Side-chain variation in a minibinder directed at Prevotellaceae Skp

The starting design was an 81-residue minibinder, modelled with its first two helices lying against a helical surface of Skp, the periplasmic chaperone for outer membrane proteins, from Prevotellaceae. All structures and binding effects described here were computed rather than measured.

Target sequence: MKKFLLVIFACIAMAAQAQDNAPALKFGYLSYDLALKSMKEYATVQMRMDSLRSAFNAEMQRVEDEFNRKYEDFLEGQKDFPRTILLKRQTELQEMMQKNIDFKQQLQRELTDTEAQLMAPLRIHLNEAIATIAREQGLALVINTDANACPFIEPAMGVDVNELVVKKLNR

Starting design: SLREAVAEANRLINKTDNVEYAQALADYMYALLFYSSAKDLGEDDPEIEAKFKKAKKALEEYAKTASPEDREDIEKLLGLV

Backbone model:
């Protein structure tokens, strides 16, 4: 009985001391958006997206001009149309505009999907670089500061890893 | 004028990335097209007039929560008629 109580007491003391001696949590922090936008590949993605937006805007301008031309033709002839033809022409203009809106929506979806596809490997590379820097710096976690997610960070207690991460990615 | 209003509505449809706004502009333009044709031909059609008033009201309701730029654009558009 006395020997078992001593062993139990020693285990409790060792467990308490192990908790007291646990490694202090070290954390890093960065702006994820700032790091992402600092990657060389980000500029290339944005240049490609700007080119695609420009091409889509040019096509939407052509679509606008075609509608305006058809509408001008309608205005020039509307008083001379029999009622059946007038209604058909009005319906054609309505269908053309609806088709143009549906096409614009399709182009907007393609822009969103294309940017997401092009950005996905960048986010993977960024996440890998953050993890590598965190391991090298002995950090338990890296906190994203975007959108005021962390309104206060004590600078003496955390590591700003933004510059280290960006340098690793842009070598 | 009607010509200016239809051209302006089409321009705004092409400019915006907001699909709901673009659709409201198109509905207004459809209704304006039919309303103006009826007026030009001296025809009174209560259903056409009601659809035009409804489409105009829908744009006015959108404008209440729209950006300052979109609200100004809508006010300009509605003032062309």
């Amino acid at each position: 009985m006395k020997k078992f109580l001593l062993v139990i007491f020693a285990c409790i003391a060792m467990a308490a001391q192990a908790q007291d001696n646990a490694p202090a949590l070290k954390f890093g922090y960065l702006s994820y958006d700032l790091a992402l936008k600092s990657m060389k590949e980000y500029a290339t993605v944005q240049m490609r997206m700007d080119s695609l937006r420009s091409a889509f805007n040019a096509e939407m301008q052509r679509v606008e001009d075609e509608f305006n031309r058809k509408y001008e033709d309608f205005l020039e002839g509307q008083k001379d149309f029999p009622r059946t033809i007038l209604l058909k022409r009005q319906t054609e203009l309505q269908e053309m505009m609806q088709k143009n809106i549906d096409f614009k929506q399709q182009l907007q979806r393609e822009l969103t999907d294309t940017e997401a596809q092009l950005m996905a490997p960048l986010r993977i590379h960024l996440n890998e670089a953050i993890a590598t820097i965190a391991r090298e710096q002995g950090l338990a976690l890296v906190i994203n500061t975007d959108a005021n997610a962390c309104p206060f960070i004590e600078p003496a207690m955390g590591v700003d890893v933004n510059e280290l991460v960006v340098k690793k990615l842009n070598r | 004028s009607l010509r200016e209003a239809v051209a302006e509505a089409n321009r705004l449809i092409n400019k915006t990335d907001n699909v709901e706004y673009a659709q409201a502009l198109a509905d207004y333009m459809y209704a304006l097209l039919f309303y103006s044709s009826a007026k030009d031909l001296g025809e009174d059609d209560p259903e056409i007039e009601a659809k035009f008033k409804k489409a105009k009201k829908a744009l006015e309701e959108y404008a209440k929560t729209a950006s300052p730029e979109d609200r100004e654009d809508i006010e300009k558009l509605l003032g062309l008629v």

On binder helix 1, Arg3 formed a salt bridge with target Glu72, Val6 rested against target Tyr71, and Asn10 and Asn14 made hydrogen bonds around target Glu64. On helix 2, Met29, Tyr30 and Leu33 covered a largely hydrophobic target patch that included Phe67, Tyr71, Phe74 and Met97. Polar contacts from this helix and the binder's loops completed the interface. This design served as the first lead.

1. The edit p.Leu33Phe replaced a helix 2 leucine that nestled among target Tyr71, Phe74, Gln90 and Leu93. The prediction was that it weakened binding. The candidate could not be placed reliably on the target, so its contacts were unknown, but a rigid ring may have been too large for a site already lined with aromatic residues.

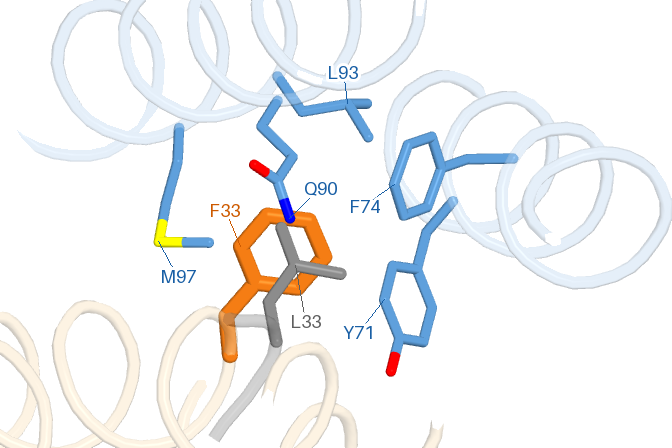
The p.Leu33Phe site, with the old side chain in gray, the new one in orange, and target Tyr71, Phe74, Gln90, Leu93 and Met97 in blue. Only one of the repeated predictions is pictured each time, with dashes for its possible hydrogen bonds; only those that persist from model to model count as bonds in the text.

2. In helix 1, p.Arg11Ser shortened an arginine that only grazed target Glu64. Predicted affinity stayed about level, and the edit was not retained. Serine made similarly marginal contact, suggesting that the positive charge had contributed little despite the nearby carboxylate.

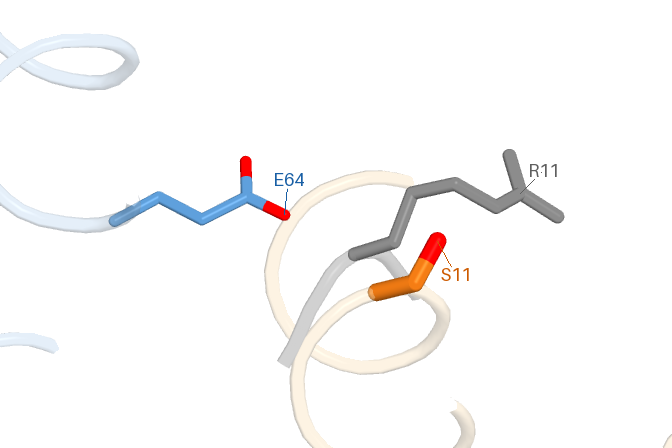
The binder edit p.Arg11Ser beside target Glu64.

3. This candidate combined p.Asn10Ser and p.Ile13Met in helix 1. Binder Asn10 had hydrogen-bonded to target Asn68 and the Glu64 backbone while lying against Glu64 and Phe67, and binder Ile13 had touched target Ile101. Relative to the current lead, the pair was predicted to bind less well. No dependable arrangement emerged. Serine may have been too short to reach the same partners, or methionine too flexible, but their effects could not be separated.

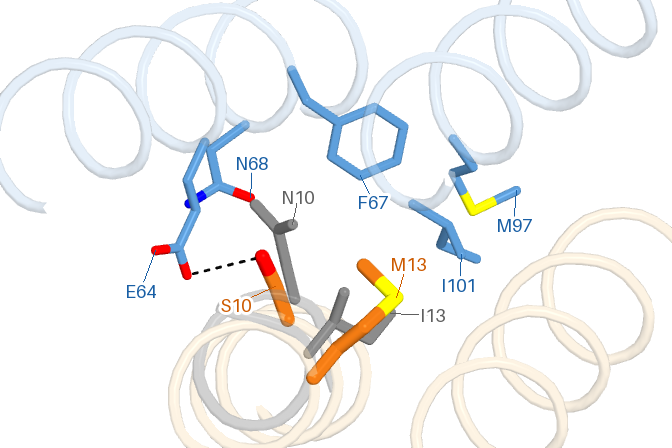
The edits p.Asn10Ser and p.Ile13Met with target Glu64, Phe67, Asn68, Met97 and Ile101.

4. The edits p.Ser37Lys and p.Leu41Phe altered helix 2, where Ser37 had hydrogen-bonded to target Gln78 and Gln90, and Leu41 had scarcely reached target Leu86. Together they were expected to weaken binding greatly. The modelled complex was too uncertain to interpret. Lysine plausibly disrupted a close polar fit suited to a small hydroxyl group, although the added phenyl ring could also have been responsible.

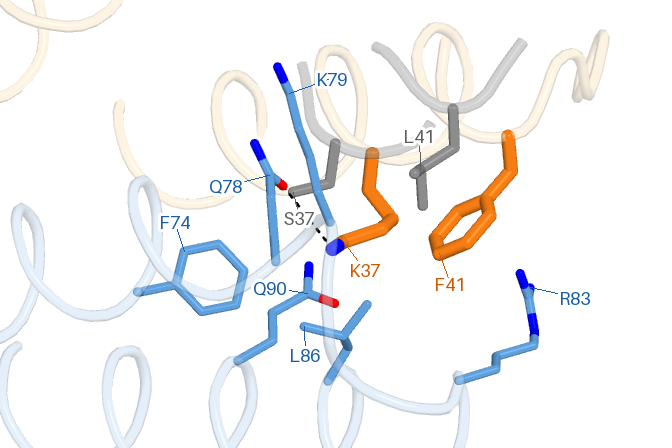
The edits p.Ser37Lys and p.Leu41Phe with target residues including Gln78, Leu86 and Gln90.

5. With p.Leu33Tyr, a phenolic ring replaced the binder leucine that contacted target Tyr71, Phe74, Gln90 and Leu93. The result was a loss of predicted affinity. Its binding geometry remained unresolved, but the agreement with phenylalanine suggested that aromatic bulk was poorly accommodated here, with or without a hydroxyl group.

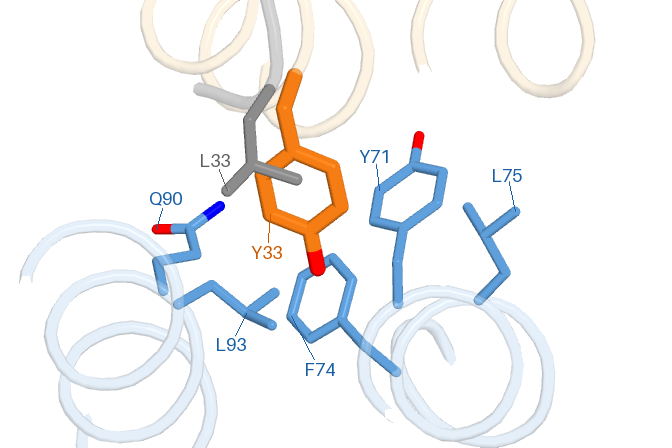
The p.Leu33Tyr variant laid onto the earlier design's pose, with target Tyr71, Phe74, Leu75, Gln90 and Leu93.

6. The edit p.Val6Trp enlarged the helix 1 residue resting on target Tyr71. Compared with the current lead, this candidate was computed to bind more weakly. Its contacts could not be assigned with confidence. The indole probably needed more room than was available between the binder helix and the target's ring.

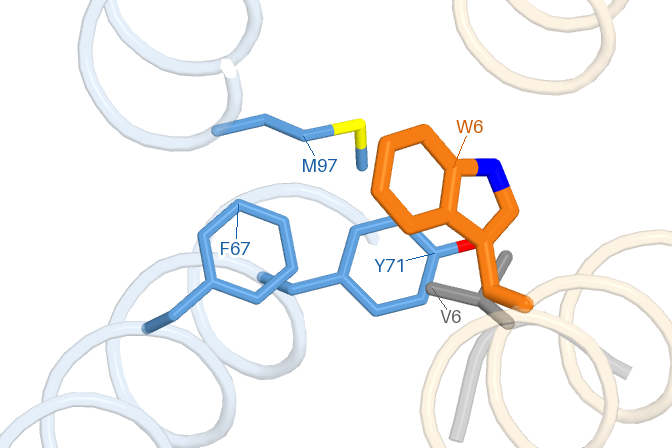
The edit p.Val6Trp with target Phe67, Tyr71 and Met97.

7. Near the end of helix 1, p.Asn14Tyr replaced an asparagine that lay against target Met60 and Glu64, hydrogen-bonded to Glu64, and bonded through its backbone to target Lys104. Binding was predicted to be essentially unchanged, and the lead stood. Tyrosine kept the packing and backbone bond, reached target Val63 and Asn100, and hydrogen-bonded to Asn100 instead of Glu64. The gains and losses apparently balanced.

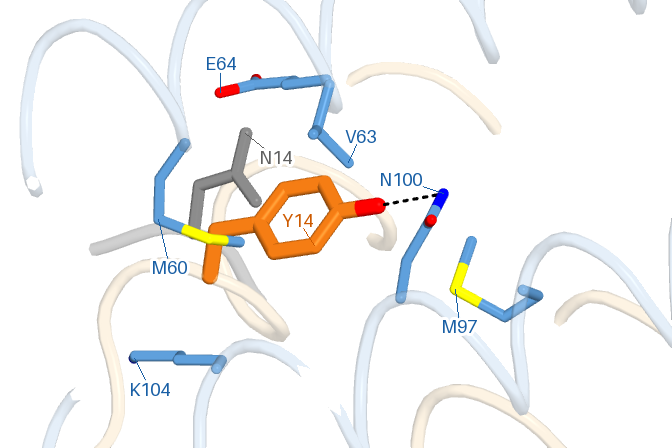
The edit p.Asn14Tyr with target residues including Met60, Val63, Glu64, Asn100 and Lys104.

8. The edit p.Asn10Lys exchanged the helix 1 amide that touched target Phe67 and bonded to target Asn68 and the Glu64 backbone. Predicted affinity fell. No trustworthy placement was obtained, but lysine cannot both donate and accept hydrogen bonds through its side chain as asparagine does. Taken with the serine-containing candidate, this suggested that the amide's reach and geometry mattered.

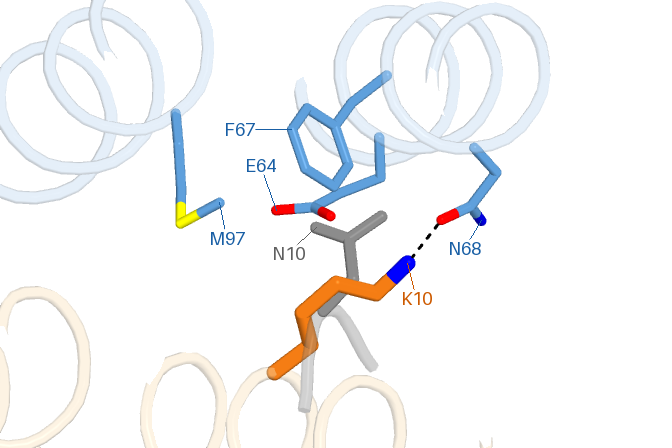
The edit p.Asn10Lys with target Glu64, Phe67, Asn68 and Met97.

9. Two loop edits, p.Thr16Ser and p.Glu43Asp, came together. The backbone of binder Thr16 had hydrogen-bonded to target Lys104, and binder Glu43 had formed a salt bridge with target Arg83. Against the current lead, modelled binding was poorer. The candidate's position on the target was uncertain. A shorter acid might have strained the salt bridge, or serine might have loosened its loop, but neither edit was examined alone.

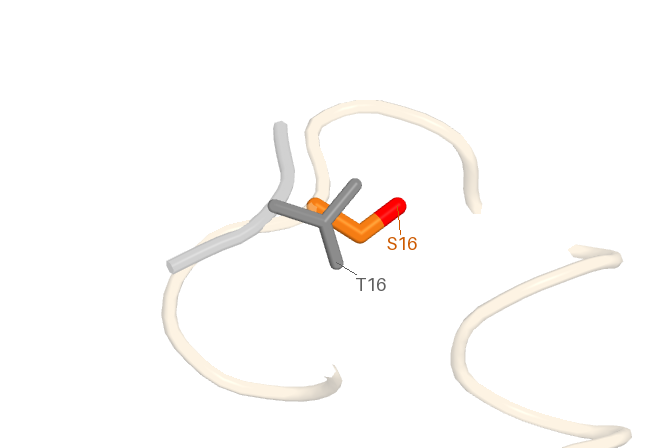
The edit p.Thr16Ser, with no target residue close enough to be drawn.

10. At the start of helix 2, p.Val19Pro replaced a valine in contact with target Gln105. The expected effect on binding was negligible, and valine was kept. Proline preserved the contact, and was probably tolerated because the first turn of a helix does not need the backbone amide hydrogen that proline lacks.

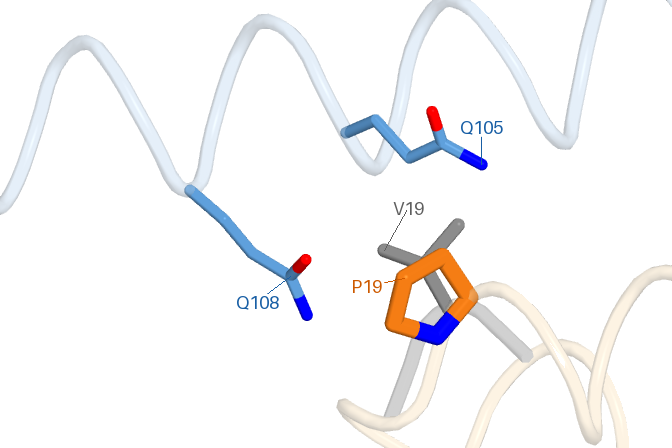
The edit p.Val19Pro with target Gln105 and Gln108.

11. The edit p.Arg3Trp removed a helix 1 arginine that lay along target Glu72 and Leu75 and paired with the Glu72 carboxylate. The variant lost predicted affinity. It yielded no reliable structure of the complex, but a neutral indole could not have preserved the salt bridge, which offered a likely explanation.

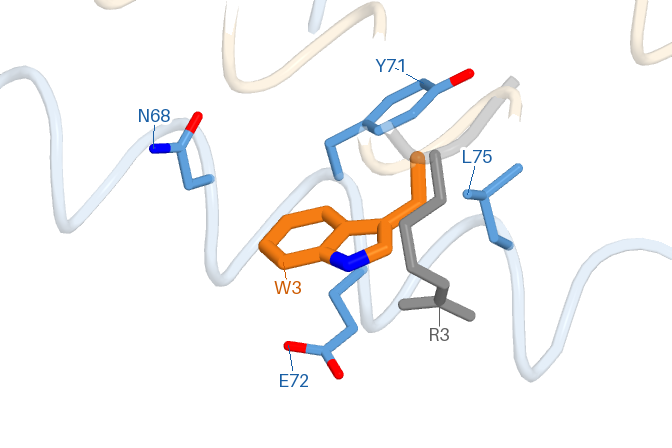
The edit p.Arg3Trp with target Asn68, Tyr71, Glu72 and Leu75.

12. With p.Val6Ala, the helix 1 side chain facing target Tyr71 was reduced to a methyl group. This candidate was predicted to bind better than the current lead and replaced it. Alanine still touched target Tyr71, while binder Asn14 lost its packing against target Glu64. These contacts did not explain the gain, although a smaller residue may have eased the fit against the ring.

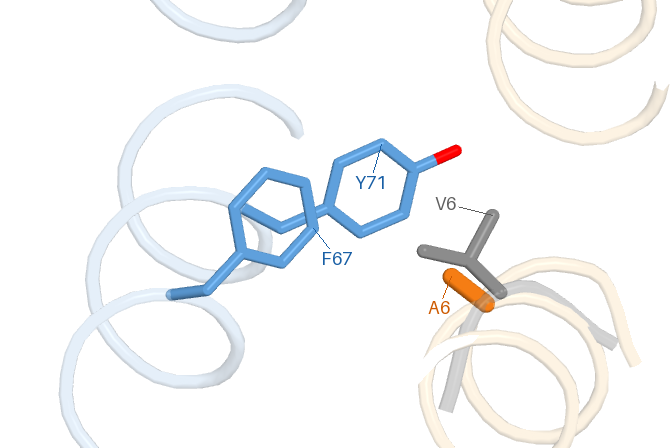
The edit p.Val6Ala with target Phe67 and Tyr71.

13. In the design now carrying Ala6, p.Phe34Val replaced a helix 2 ring that rested on target Gln90. The prediction was stronger binding, and the edit was carried forward. Valine hardly reached Gln90, but binder Tyr30 now lay against it, and binder Ala22 met target Ile101. Binder Ile13 and Tyr30 lost contact with target Met97, and Tyr30 also lost a hydrogen bond to the target Gln94 backbone. Removing the ring may have let helix 2 settle more favorably overall.

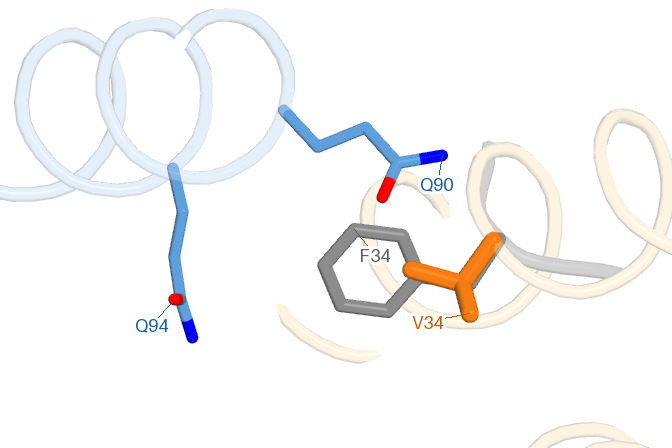
The edit p.Phe34Val with target Gln90 and Gln94.

14. The edits p.Val19Glu and p.Glu43Ile changed the helix 2 valine beside target Gln105 and the loop glutamate paired with target Arg83. Computed affinity declined, and neither edit was kept. Binder Glu19 touched and hydrogen-bonded to target Gln105, whereas Ile43 only brushed target Arg83. Binder Ile13 regained target Met97, and binder Ala22 lost target Ile101. The missing salt bridge was a plausible cause, consistent with candidate 9, although both results involved paired edits.

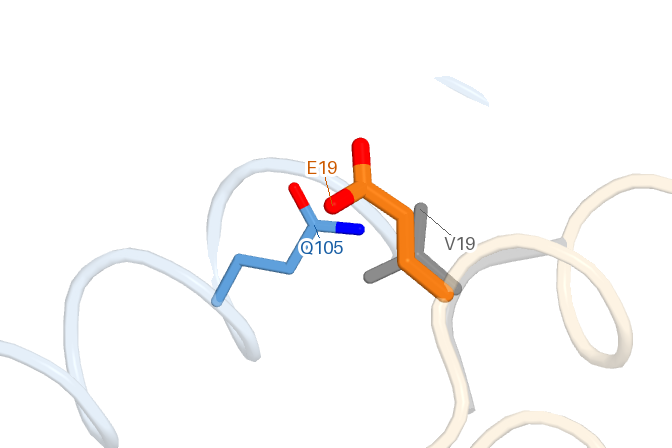
The edit p.Val19Glu with target Gln105.

15. This candidate joined p.Ala6Val, which restored the original residue beside target Tyr71, with p.Leu33Ile, at the leucine contacting target Tyr71, Phe74, Gln90 and Leu93. It surpassed the current lead in predicted binding, and both edits were adopted. Binder Val6 and Ile33 each packed against target Tyr71 alone. Elsewhere, binder Arg11 met target Glu64, binder Ser37 met target Phe74, and binder Asp40 hydrogen-bonded to target Gln78, while binder Ala26 and Met29 lost contact with target Met97 and Tyr71, respectively. Because alanine had earlier been favored over valine, either isoleucine drove a better overall seating or the two edits worked jointly.

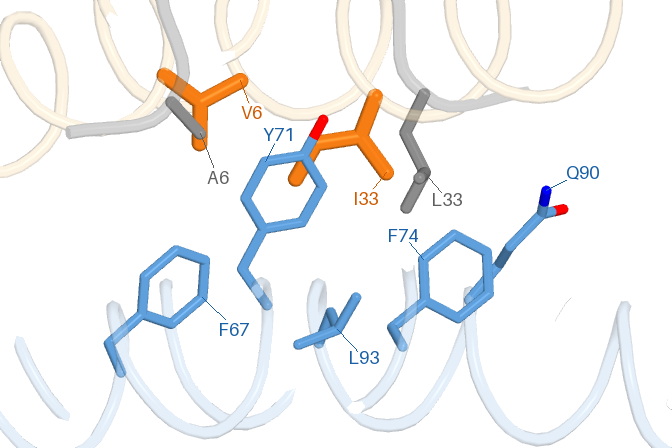
The edits p.Leu33Ile and p.Ala6Val with target Phe67, Tyr71, Phe74, Gln90 and Leu93.

16. At the end of helix 1, p.Lys15Met neutralized a lysine that made only glancing contact with target Lys104. Binding was expected to remain about the same, and the edit was not adopted. Methionine was equally peripheral, implying that any repulsion between the lysines had been unimportant.

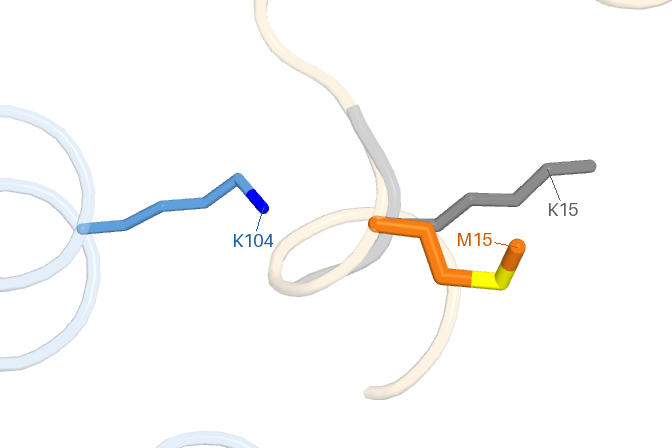
The edit p.Lys15Met with target Lys104.

The best design overall was candidate 15, which differed from the start only by p.Leu33Ile and p.Phe34Val. Its interface was modelled with confidence, and its predicted binding was far better than that of the starting design.

Final design: SLREAVAEANRLINKTDNVEYAQALADYMYALIVYSSAKDLGEDDPEIEAKFKKAKKALEEYAKTASPEDREDIEKLLGLV

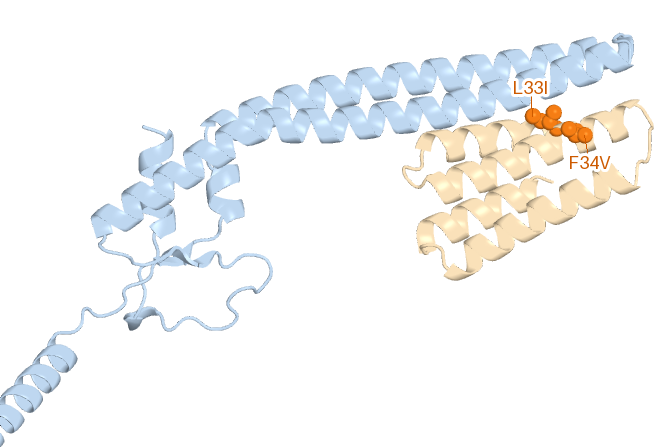
The whole final complex, with the target in pale blue, the binder in pale orange, and the side chains changed by p.Leu33Ile and p.Phe34Val as orange spheres.

Overall, the predictions favored compact aliphatic side chains facing target Tyr71 and Gln90: alanine or valine at binder position 6, isoleucine at 33 (assessed only together with Val6), and valine at 34. Binder Ile13, Met29 and Tyr30 supplied the neighboring packing. Around this core, the predictions supported keeping binder Arg3 opposite target Glu72 and the binder Asn10 amide between target Glu64 and Asn68. Paired edits argued less firmly for a small polar residue at 37, facing target Gln78 and Gln90, and for glutamate at 43, facing target Arg83. Binder positions 11, 14, 15 and 19 tolerated the single edits tried. The changes the predictions disfavored were aromatic bulk at positions 3, 6, 33 and 34, and above all the combined enlargement of positions 37 and 41.